How does a small protein hold on to a surface that is neither simply greasy nor simply charged? The site we are looking at, on a Fic family protein from Propionibacterium sp., mixes nonpolar side chains with threonines, arginines, an aspartate and exposed loop backbone. Covering it means displacing water while still finding partners for the polar groups. Every structure and outcome here comes from computation, and none has been checked by experiment.

Here is the target: MFATAVLTATEQAGHLATDLADLRAGWDERLNRARSASGKVRGVRADSATALIVRDLPATPVLTSATVQRSHGVSHVAADRALAELVAAEILLVHERRGVRYYQAPEVLDLVTVTERRLVPRT

And here is the starting binder, a miniprotein of 68 residues: SDEEIEREGMIFLKWLLKRIKELKEEIKSGDPNKKEKKKRYKNMMEDLKEYLEIFGVEYEELEKELKQ

Folding the sequences together gives this model.
């Protein structure tokens, strides 16, 4: 539903595509700032777990270490490091529920929730 | 809040299951990249199992909610 509703709204109005592009630009800026603050000289590599997660975040706004490893074929250490980096950059929030740590992108969830409320009287 | 978490969890679960069912139909229709899509389907089912545990939702409950 989310992905299909998002695509339909984008095809008809274009506003969601603009909002998503703005989110991605803001994430890139925050991520670069957080890396500079920790003394890292280079930007995020395109093949890094961090870059792979951010690329997919609009389509997959809830994550665990296991789902990241499975989706991107990265090691447990690489997944955990990337997730921690994204939390430090304030792109992800970390939660624990029933003994399992998971991560969410609240800006994507907020955007999709608002779009869903606008689009559909339920039948 | 706990109420917000439960609502967001159910919304995400319904969305994920819908994507899984759509992918299954693509595989059945002989869509290009069938081997890659079968692997993605298997991974998404494993992901769904983990999320169901996190949010405390049974698969049957989720499927009922999706039909509404």
């Amino acid at each position: 539903m989310f992905a299909t509703a998002v695509l339909t709204a984008t095809e008809q109005a274009g506003h969601l595509a603009t909002d998503l592009a703005d989110l991605r630009a803001g994430w890139d800026e925050r991520l670069n700032r957080a890396r500079s603050a920790s003394g890292k000289v280079r930007g995020v590599r395109a093949d890094s777990a961090t870059a792979l997660i951010v690329r997919d975040l609009p389509a997959t706004p809830v994550l665990t270490s296991a789902t990241v490893q499975r989706s991107h074929g990265v090691s447990h250490v690489a997944a955990d490091r990337a997730l921690a980096e994204l939390v430090a950059a304030e792109i992800l929030l970390v939660h624990e529920r029933r003994g399992v740590r998971y991560y969410q992108a609240p800006e994507v969830l907020d955007l999709v929730t608002v779009t869903e409320r606008r689009l559909v009287p339920r039948t | 809040s706990d109420e917000e978490i439960e609502r967001e969890g159910m919304i995400f679960l319904k969305w994920l299951l819908k994507r899984i069912k759509e992918l299954k139909e693509e595989i059945k229709s002989g869509d290009p990249n069938k081997k890659e899509k079968k692997k993605r389907y298997k991974n998404m089912m494993e992901d769904l199992k983990e999320y169901l545990e996190i949010f405390g939702v049974e698969y049957e409950e989720l499927e009922k909610e999706l039909k509404q």

The binder's first helix runs past the target's Ala59, Pro61 and Val62, while its second meets Thr67, Arg70 and the strand residues around Tyr102. Mutations are always in the binder, and each variant is compared with the parent sequence, meaning the best design so far.

We begin with Phe12Ile, and predicted affinity falls. In the first helix, phenylalanine covers the target's Pro61 and Val62; isoleucine keeps Val62 but trades Pro61 for Leu109. The binder's Arg19 also loses its hydrogen bond to the target's Ala59 backbone. Perhaps the branched side chain seats the helix differently.

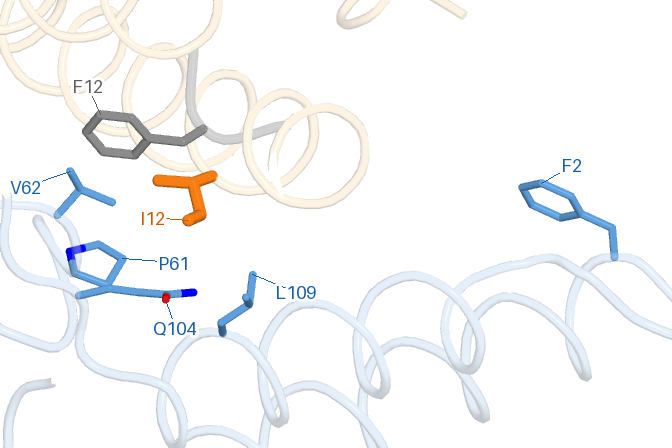
Phe12Ile beside the target's Pro61, Val62 and Leu109, with the old side chain gray, the new one orange and target residues blue. Each close-up shows one of several predicted models, with close polar atoms joined by dashes; the text follows the consensus of the predictions, so the two can differ.

With Glu8Ala + Tyr51Phe, computed binding is essentially unchanged. Alanine removes a first-helix charge near the target's like-charged Asp110. In the second helix, phenylalanine gives up tyrosine's hydrogen bonds to the target's Val62 backbone and Thr67, but lies against both residues, plus Leu63 and Thr64. The ring may matter more than the hydroxyl, unless the two mutations offset each other.

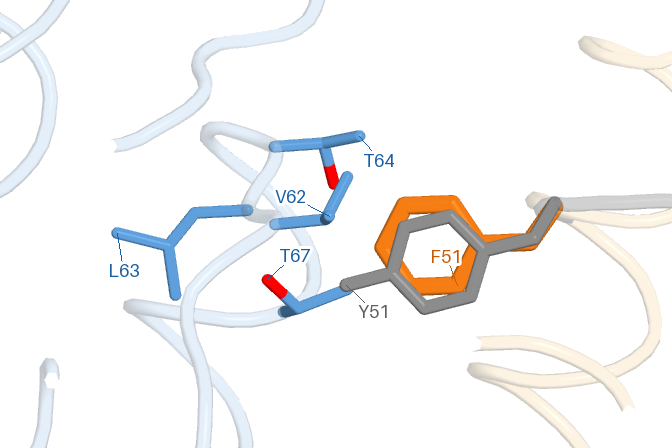
Tyr51Phe among the target's Val62, Leu63, Thr64 and Thr67.

Asn43Trp + Asp47Lys is computed to be unfavorable. Both second-helix positions originally touch the target's Arg70, the aspartate through a salt bridge. Now the binder adopts another pose, with both new side chains near the target's Thr60. Lysine facing arginine is a plausible cause, though the bulky tryptophan could contribute too.

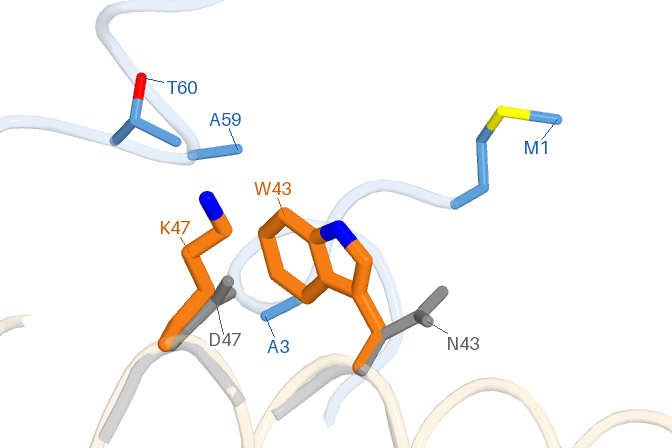
Asn43Trp + Asp47Lys near the target's Ala59 and Thr60, with the old binder laid onto the new pose.

Ile5Glu leaves predicted affinity about where it was. Early in the first helix, a nonpolar contact with the target's Arg97 becomes a salt bridge. Arginine offers both a hydrocarbon stem and a charged tip, and either seems to serve.

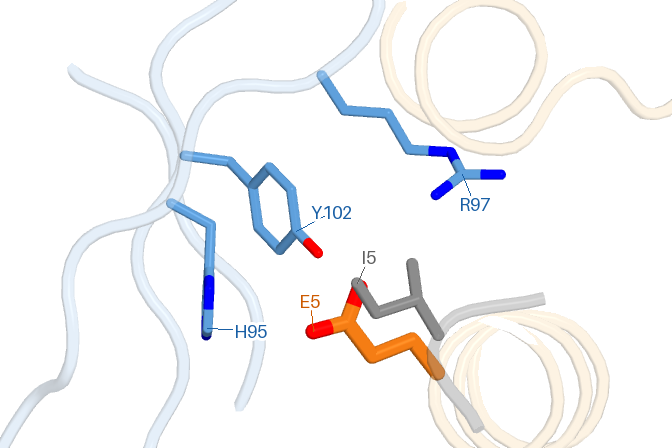
Ile5Glu with the target's His95, Arg97 and Tyr102.

Phe12Ala + Asp31Leu comes out level by the score. Alanine retains only the target's Val62, and position 31, in the binder's loop, makes no lasting contact either way. Meanwhile the binder's Trp15 reaches the target's Leu16 and Pro58 backbone, which might compensate. But isoleucine at 12 also brought that backbone bond, so the contacts do not fully explain the difference.

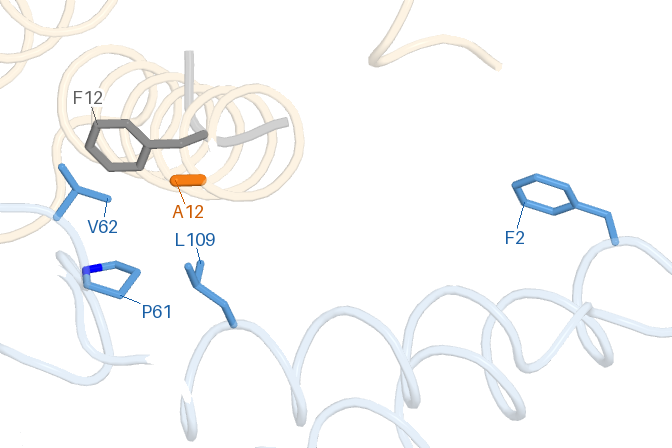
Phe12Ala near the target's Pro61, Val62 and Leu109.

Under Glu8His + Asp47Ser, the modelled interaction gets weaker. Histidine rests against the target's Leu109, while serine replaces the Arg70 salt bridge with a hydrogen bond and loses contact with Thr67. The missing charge at 47 is a reasonable suspect, although this pair does not isolate it.

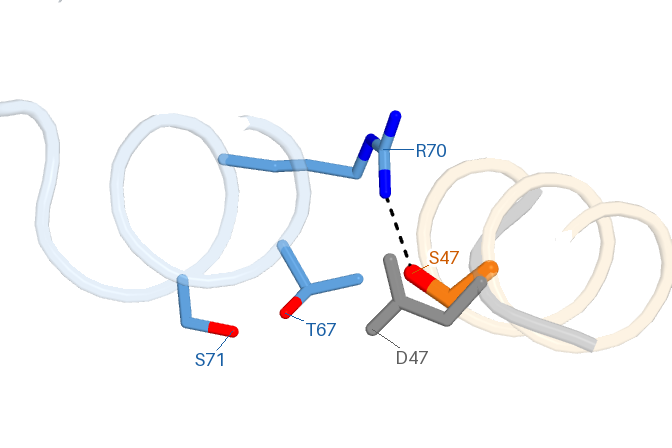
Asp47Ser facing the target's Thr67, Arg70 and Ser71.

Now Trp15Met, and predicted affinity rises sharply. The first-helix tryptophan has no consistent contact with the target, whereas methionine settles against Pro61 and Val112. The binder's Arg19 also gains a hydrogen bond to the target's Thr60. A slender, flexible chain apparently fits a nonpolar patch that the rigid indole cannot use well. This variant becomes the parent sequence.

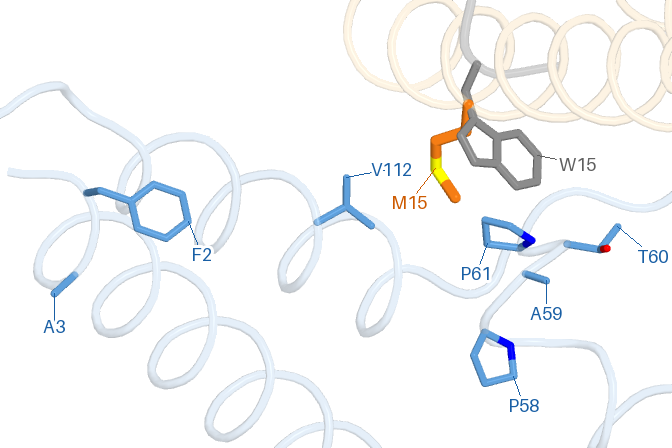
Trp15Met beside the target's Pro58, Ala59, Thr60, Pro61 and Val112.

Glu8Val + Glu22Ala makes no real difference to computed binding. In this parent, Glu8 hydrogen-bonds to the target's Gln104 while sitting near Asp110. Valine exchanges both the bond and the likely repulsion for contact with Leu109, perhaps an even trade. Position 22, farther along the first helix, stays off the interface.

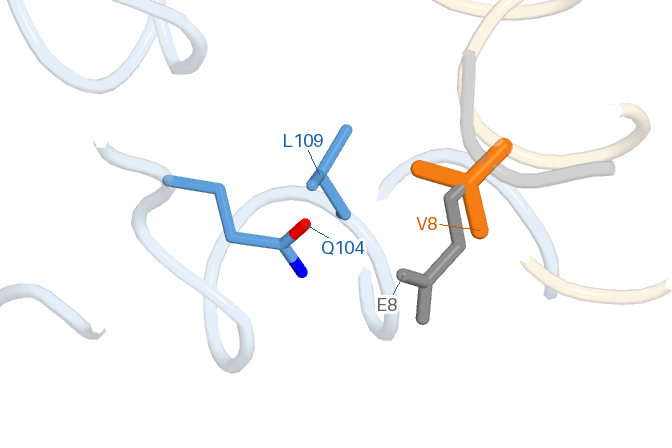
Glu8Val with the target's Gln104 and Leu109.

With Phe12Ser, computed binding goes down. Serine touches the target's Val62 but leaves Pro61, and the binder's Arg19 loses its bond to the Ala59 backbone. A hydroxyl may suit this nonpolar spot poorly. Size alone cannot be the explanation, since alanine was tolerated, albeit with a second mutation and Trp15 still present.

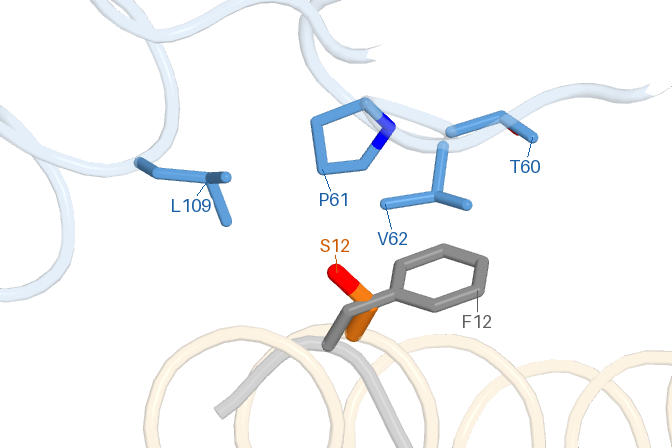
Phe12Ser near the target's Pro61, Val62 and Leu109.

Asp47Met + Tyr51Arg is far inferior by the score. The binder can no longer be placed reliably, so we have no new contacts to read. The pair removes the salt bridge to the target's Arg70 and swaps the ring over Val62 and Thr67 for a positive charge; either could be damaging.

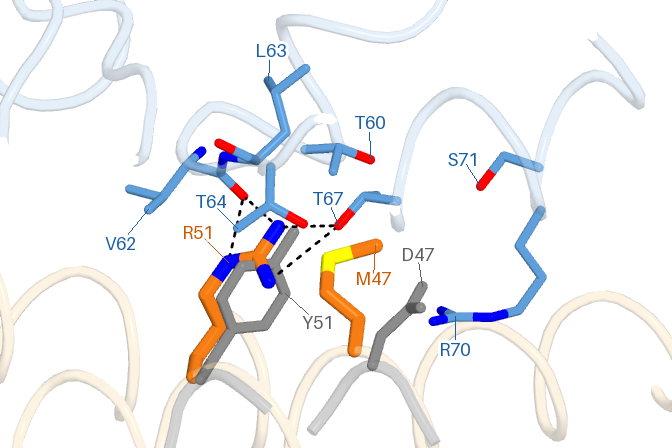
Asp47Met + Tyr51Arg with the target's Val62, Thr64, Thr67 and Arg70.

For Ile11Glu + Ile54Met, predicted affinity falls steeply. Ile11, in the first helix, only grazes the target's Leu109, Val112 and Thr113, and glutamate loses even that. Methionine, in the second helix, still touches the target's Val100 and Tyr102, but the backbone hydrogen bond to Arg98 disappears, as does the binder's Glu50 bond to Thr64. Both the added charge and the altered shape could be responsible.

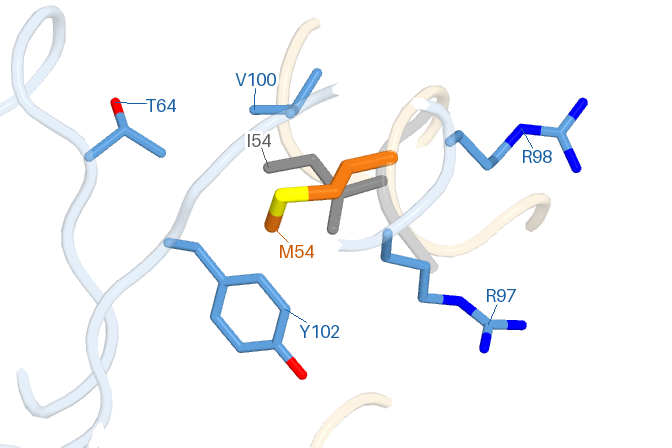
Ile54Met beside the target's Arg98, Val100 and Tyr102.

Tyr51Leu + Ile54Glu is computed to be strongly unfavorable. No dependable pose emerges. We have removed the ring that covers the target's Val62 and put a carboxylate where isoleucine met Val100 and Tyr102. Burying such a charge is generally costly, but we cannot divide the blame.

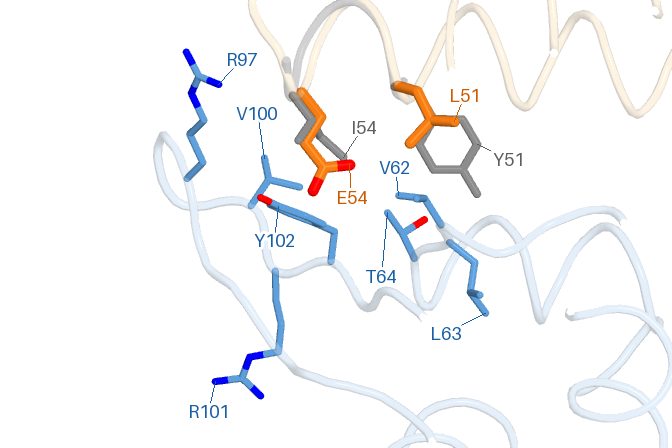
Tyr51Leu + Ile54Glu with the target's Val62, Leu63, Val100 and Tyr102.

Glu25Ser leaves the modelled interaction much the same. Neither side chain at this first-helix position engages the target, so there is presumably little to gain or lose.

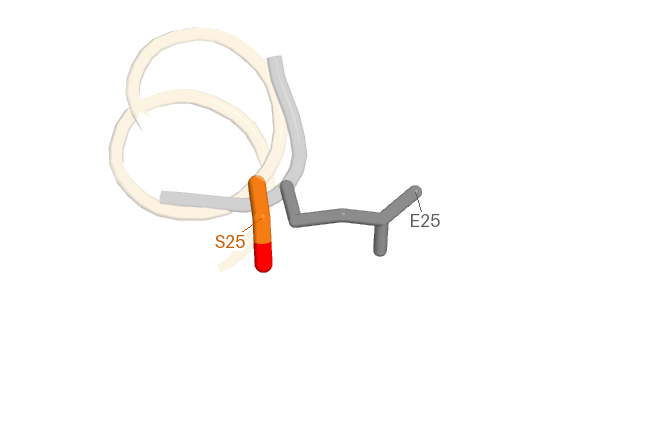
Glu25Ser, with no target residue close enough to be drawn.

With Ile5Asp + Glu6Asp, predicted affinity holds steady. Asp5 merely brushes the target's Arg97, while Asp6 preserves the salt bridge that glutamate made with it. This end of the first helix again looks accommodating.

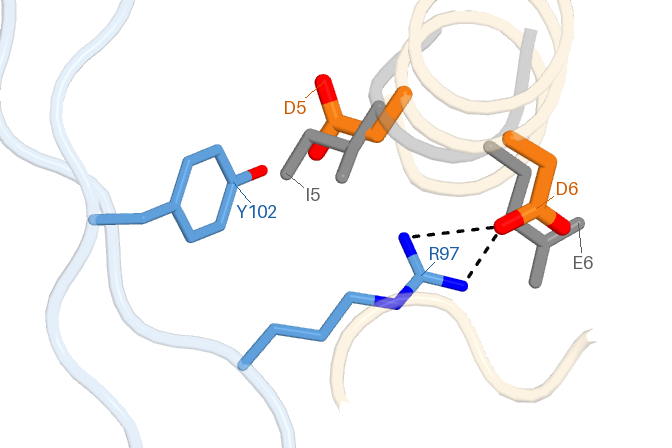
Ile5Asp + Glu6Asp near the target's Arg97 and Tyr102.

Met15Val + Ile54Tyr makes the modelled interaction much weaker. The binder's placement becomes uncertain, so we can only reason from the parent. Valine may be too short to span the target's Pro61 and Val112, and tyrosine too large for the space beside Val100 and Tyr102.

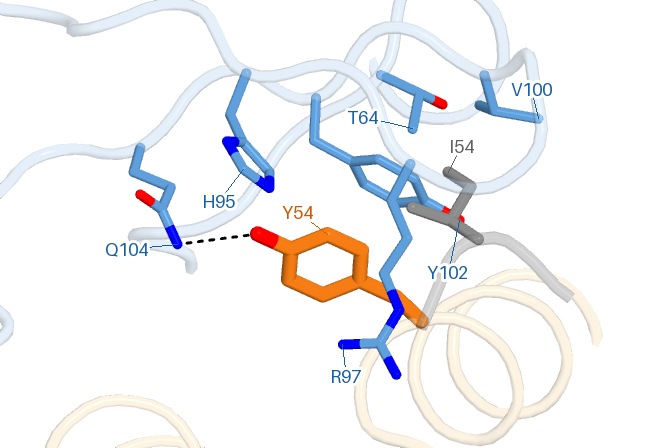
Ile54Tyr with the target's Arg97, Val100 and Tyr102.

Ile54Ser changes that position alone, and computed binding goes down a long way. Serine keeps the target's Val100 but loses Tyr102 and the backbone bond to Arg98. The binder's Ile5 also leaves Arg97, and its Phe55 leaves Val62. Isoleucine's nonpolar bulk and shape seem to brace the surrounding interface, which fits the other variants at 54.

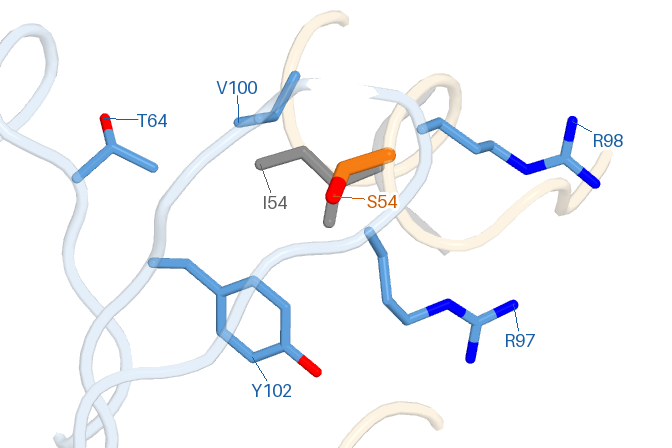
Ile54Ser beside the target's Arg98, Val100 and Tyr102.

Glu6Gln + Arg19Gln is superior by the score. Gln6 hydrogen-bonds to the target's Arg97 in place of a salt bridge. Gln19 keeps the bond to the Ala59 backbone but drops the one to Thr60, and the binder's Phe55 gains contact with Arg97. Neutral amides may cost less to strip of water, but the contacts do not settle the reason, and neither mutation is tested alone. Both enter the parent sequence.

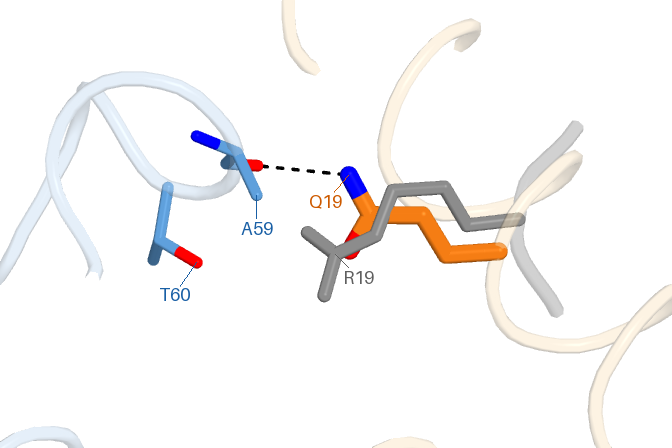
Arg19Gln next to the target's Ala59 and Thr60.

With Gln19Trp + Glu46Trp, predicted affinity falls heavily. Trp19 leans on the target's Ala59 without bonding to its backbone, and Trp46, in the second helix, touches Arg70 without glutamate's salt bridge. The binder's Tyr51 also loses the target's Leu63. Bulk seems a poor substitute for these polar pairings, though either tryptophan could dominate the loss.

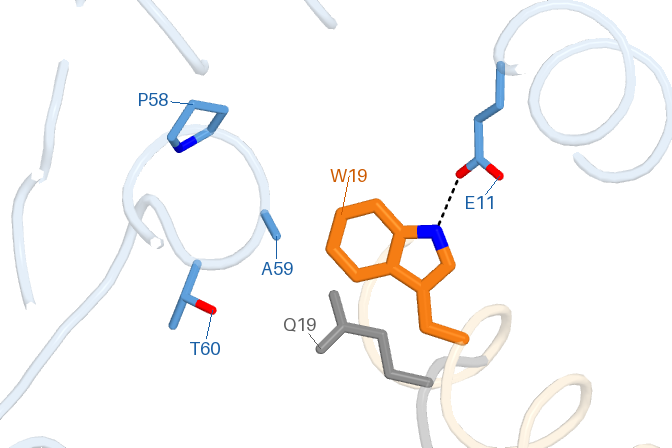
Gln19Trp near the target's Pro58, Ala59 and Thr60.

The best design overall therefore carries Glu6Gln + Trp15Met + Arg19Gln. Its modelled interface is a confident one, and it is far superior to the start by the score.

Its sequence is: SDEEIQREGMIFLKMLLKQIKELKEEIKSGDPNKKEKKKRYKNMMEDLKEYLEIFGVEYEELEKELKQ

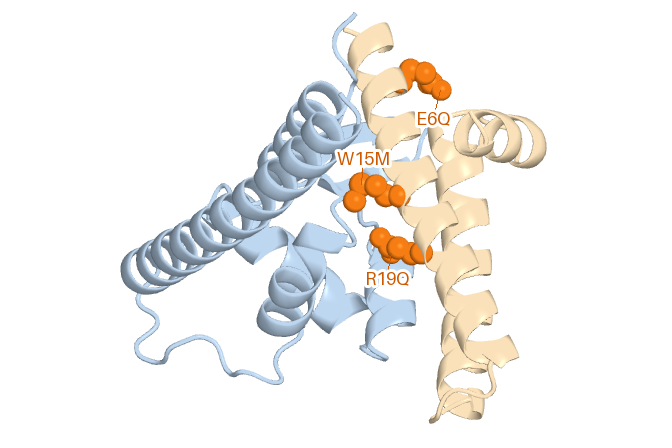
The final complex, with the target pale blue, the binder pale orange and the side chains that differ from the start as orange spheres.

So what does this target want? The predictions favor a well-fitted nonpolar center. The clearest evidence is for methionine at binder position 15, against the target's Pro61 and Val112, and isoleucine at 54, against Val100 and Tyr102. They also favor phenylalanine at 12 over isoleucine or serine, although alanine passes in one setting. Paired mutations point, less firmly, to an aromatic ring at 51 over the target's Val62 and Thr67, and to a nonpolar residue at 11.

Around that center, the predictions favor acidic side chains at binder positions 46 and 47 facing the target's Arg70, and glutamines at 6 and 19, taken together, bonding to Arg97 and the Ala59 backbone. Position 5 accepts several side chains, position 8 tolerates small nonpolar ones, and 22, 25 and 31 appear to matter little. The changes they argue against are a small polar residue at 54, charges in the nonpolar center, loss of the negative charge opposite Arg70, and tryptophan added simply to cover more surface.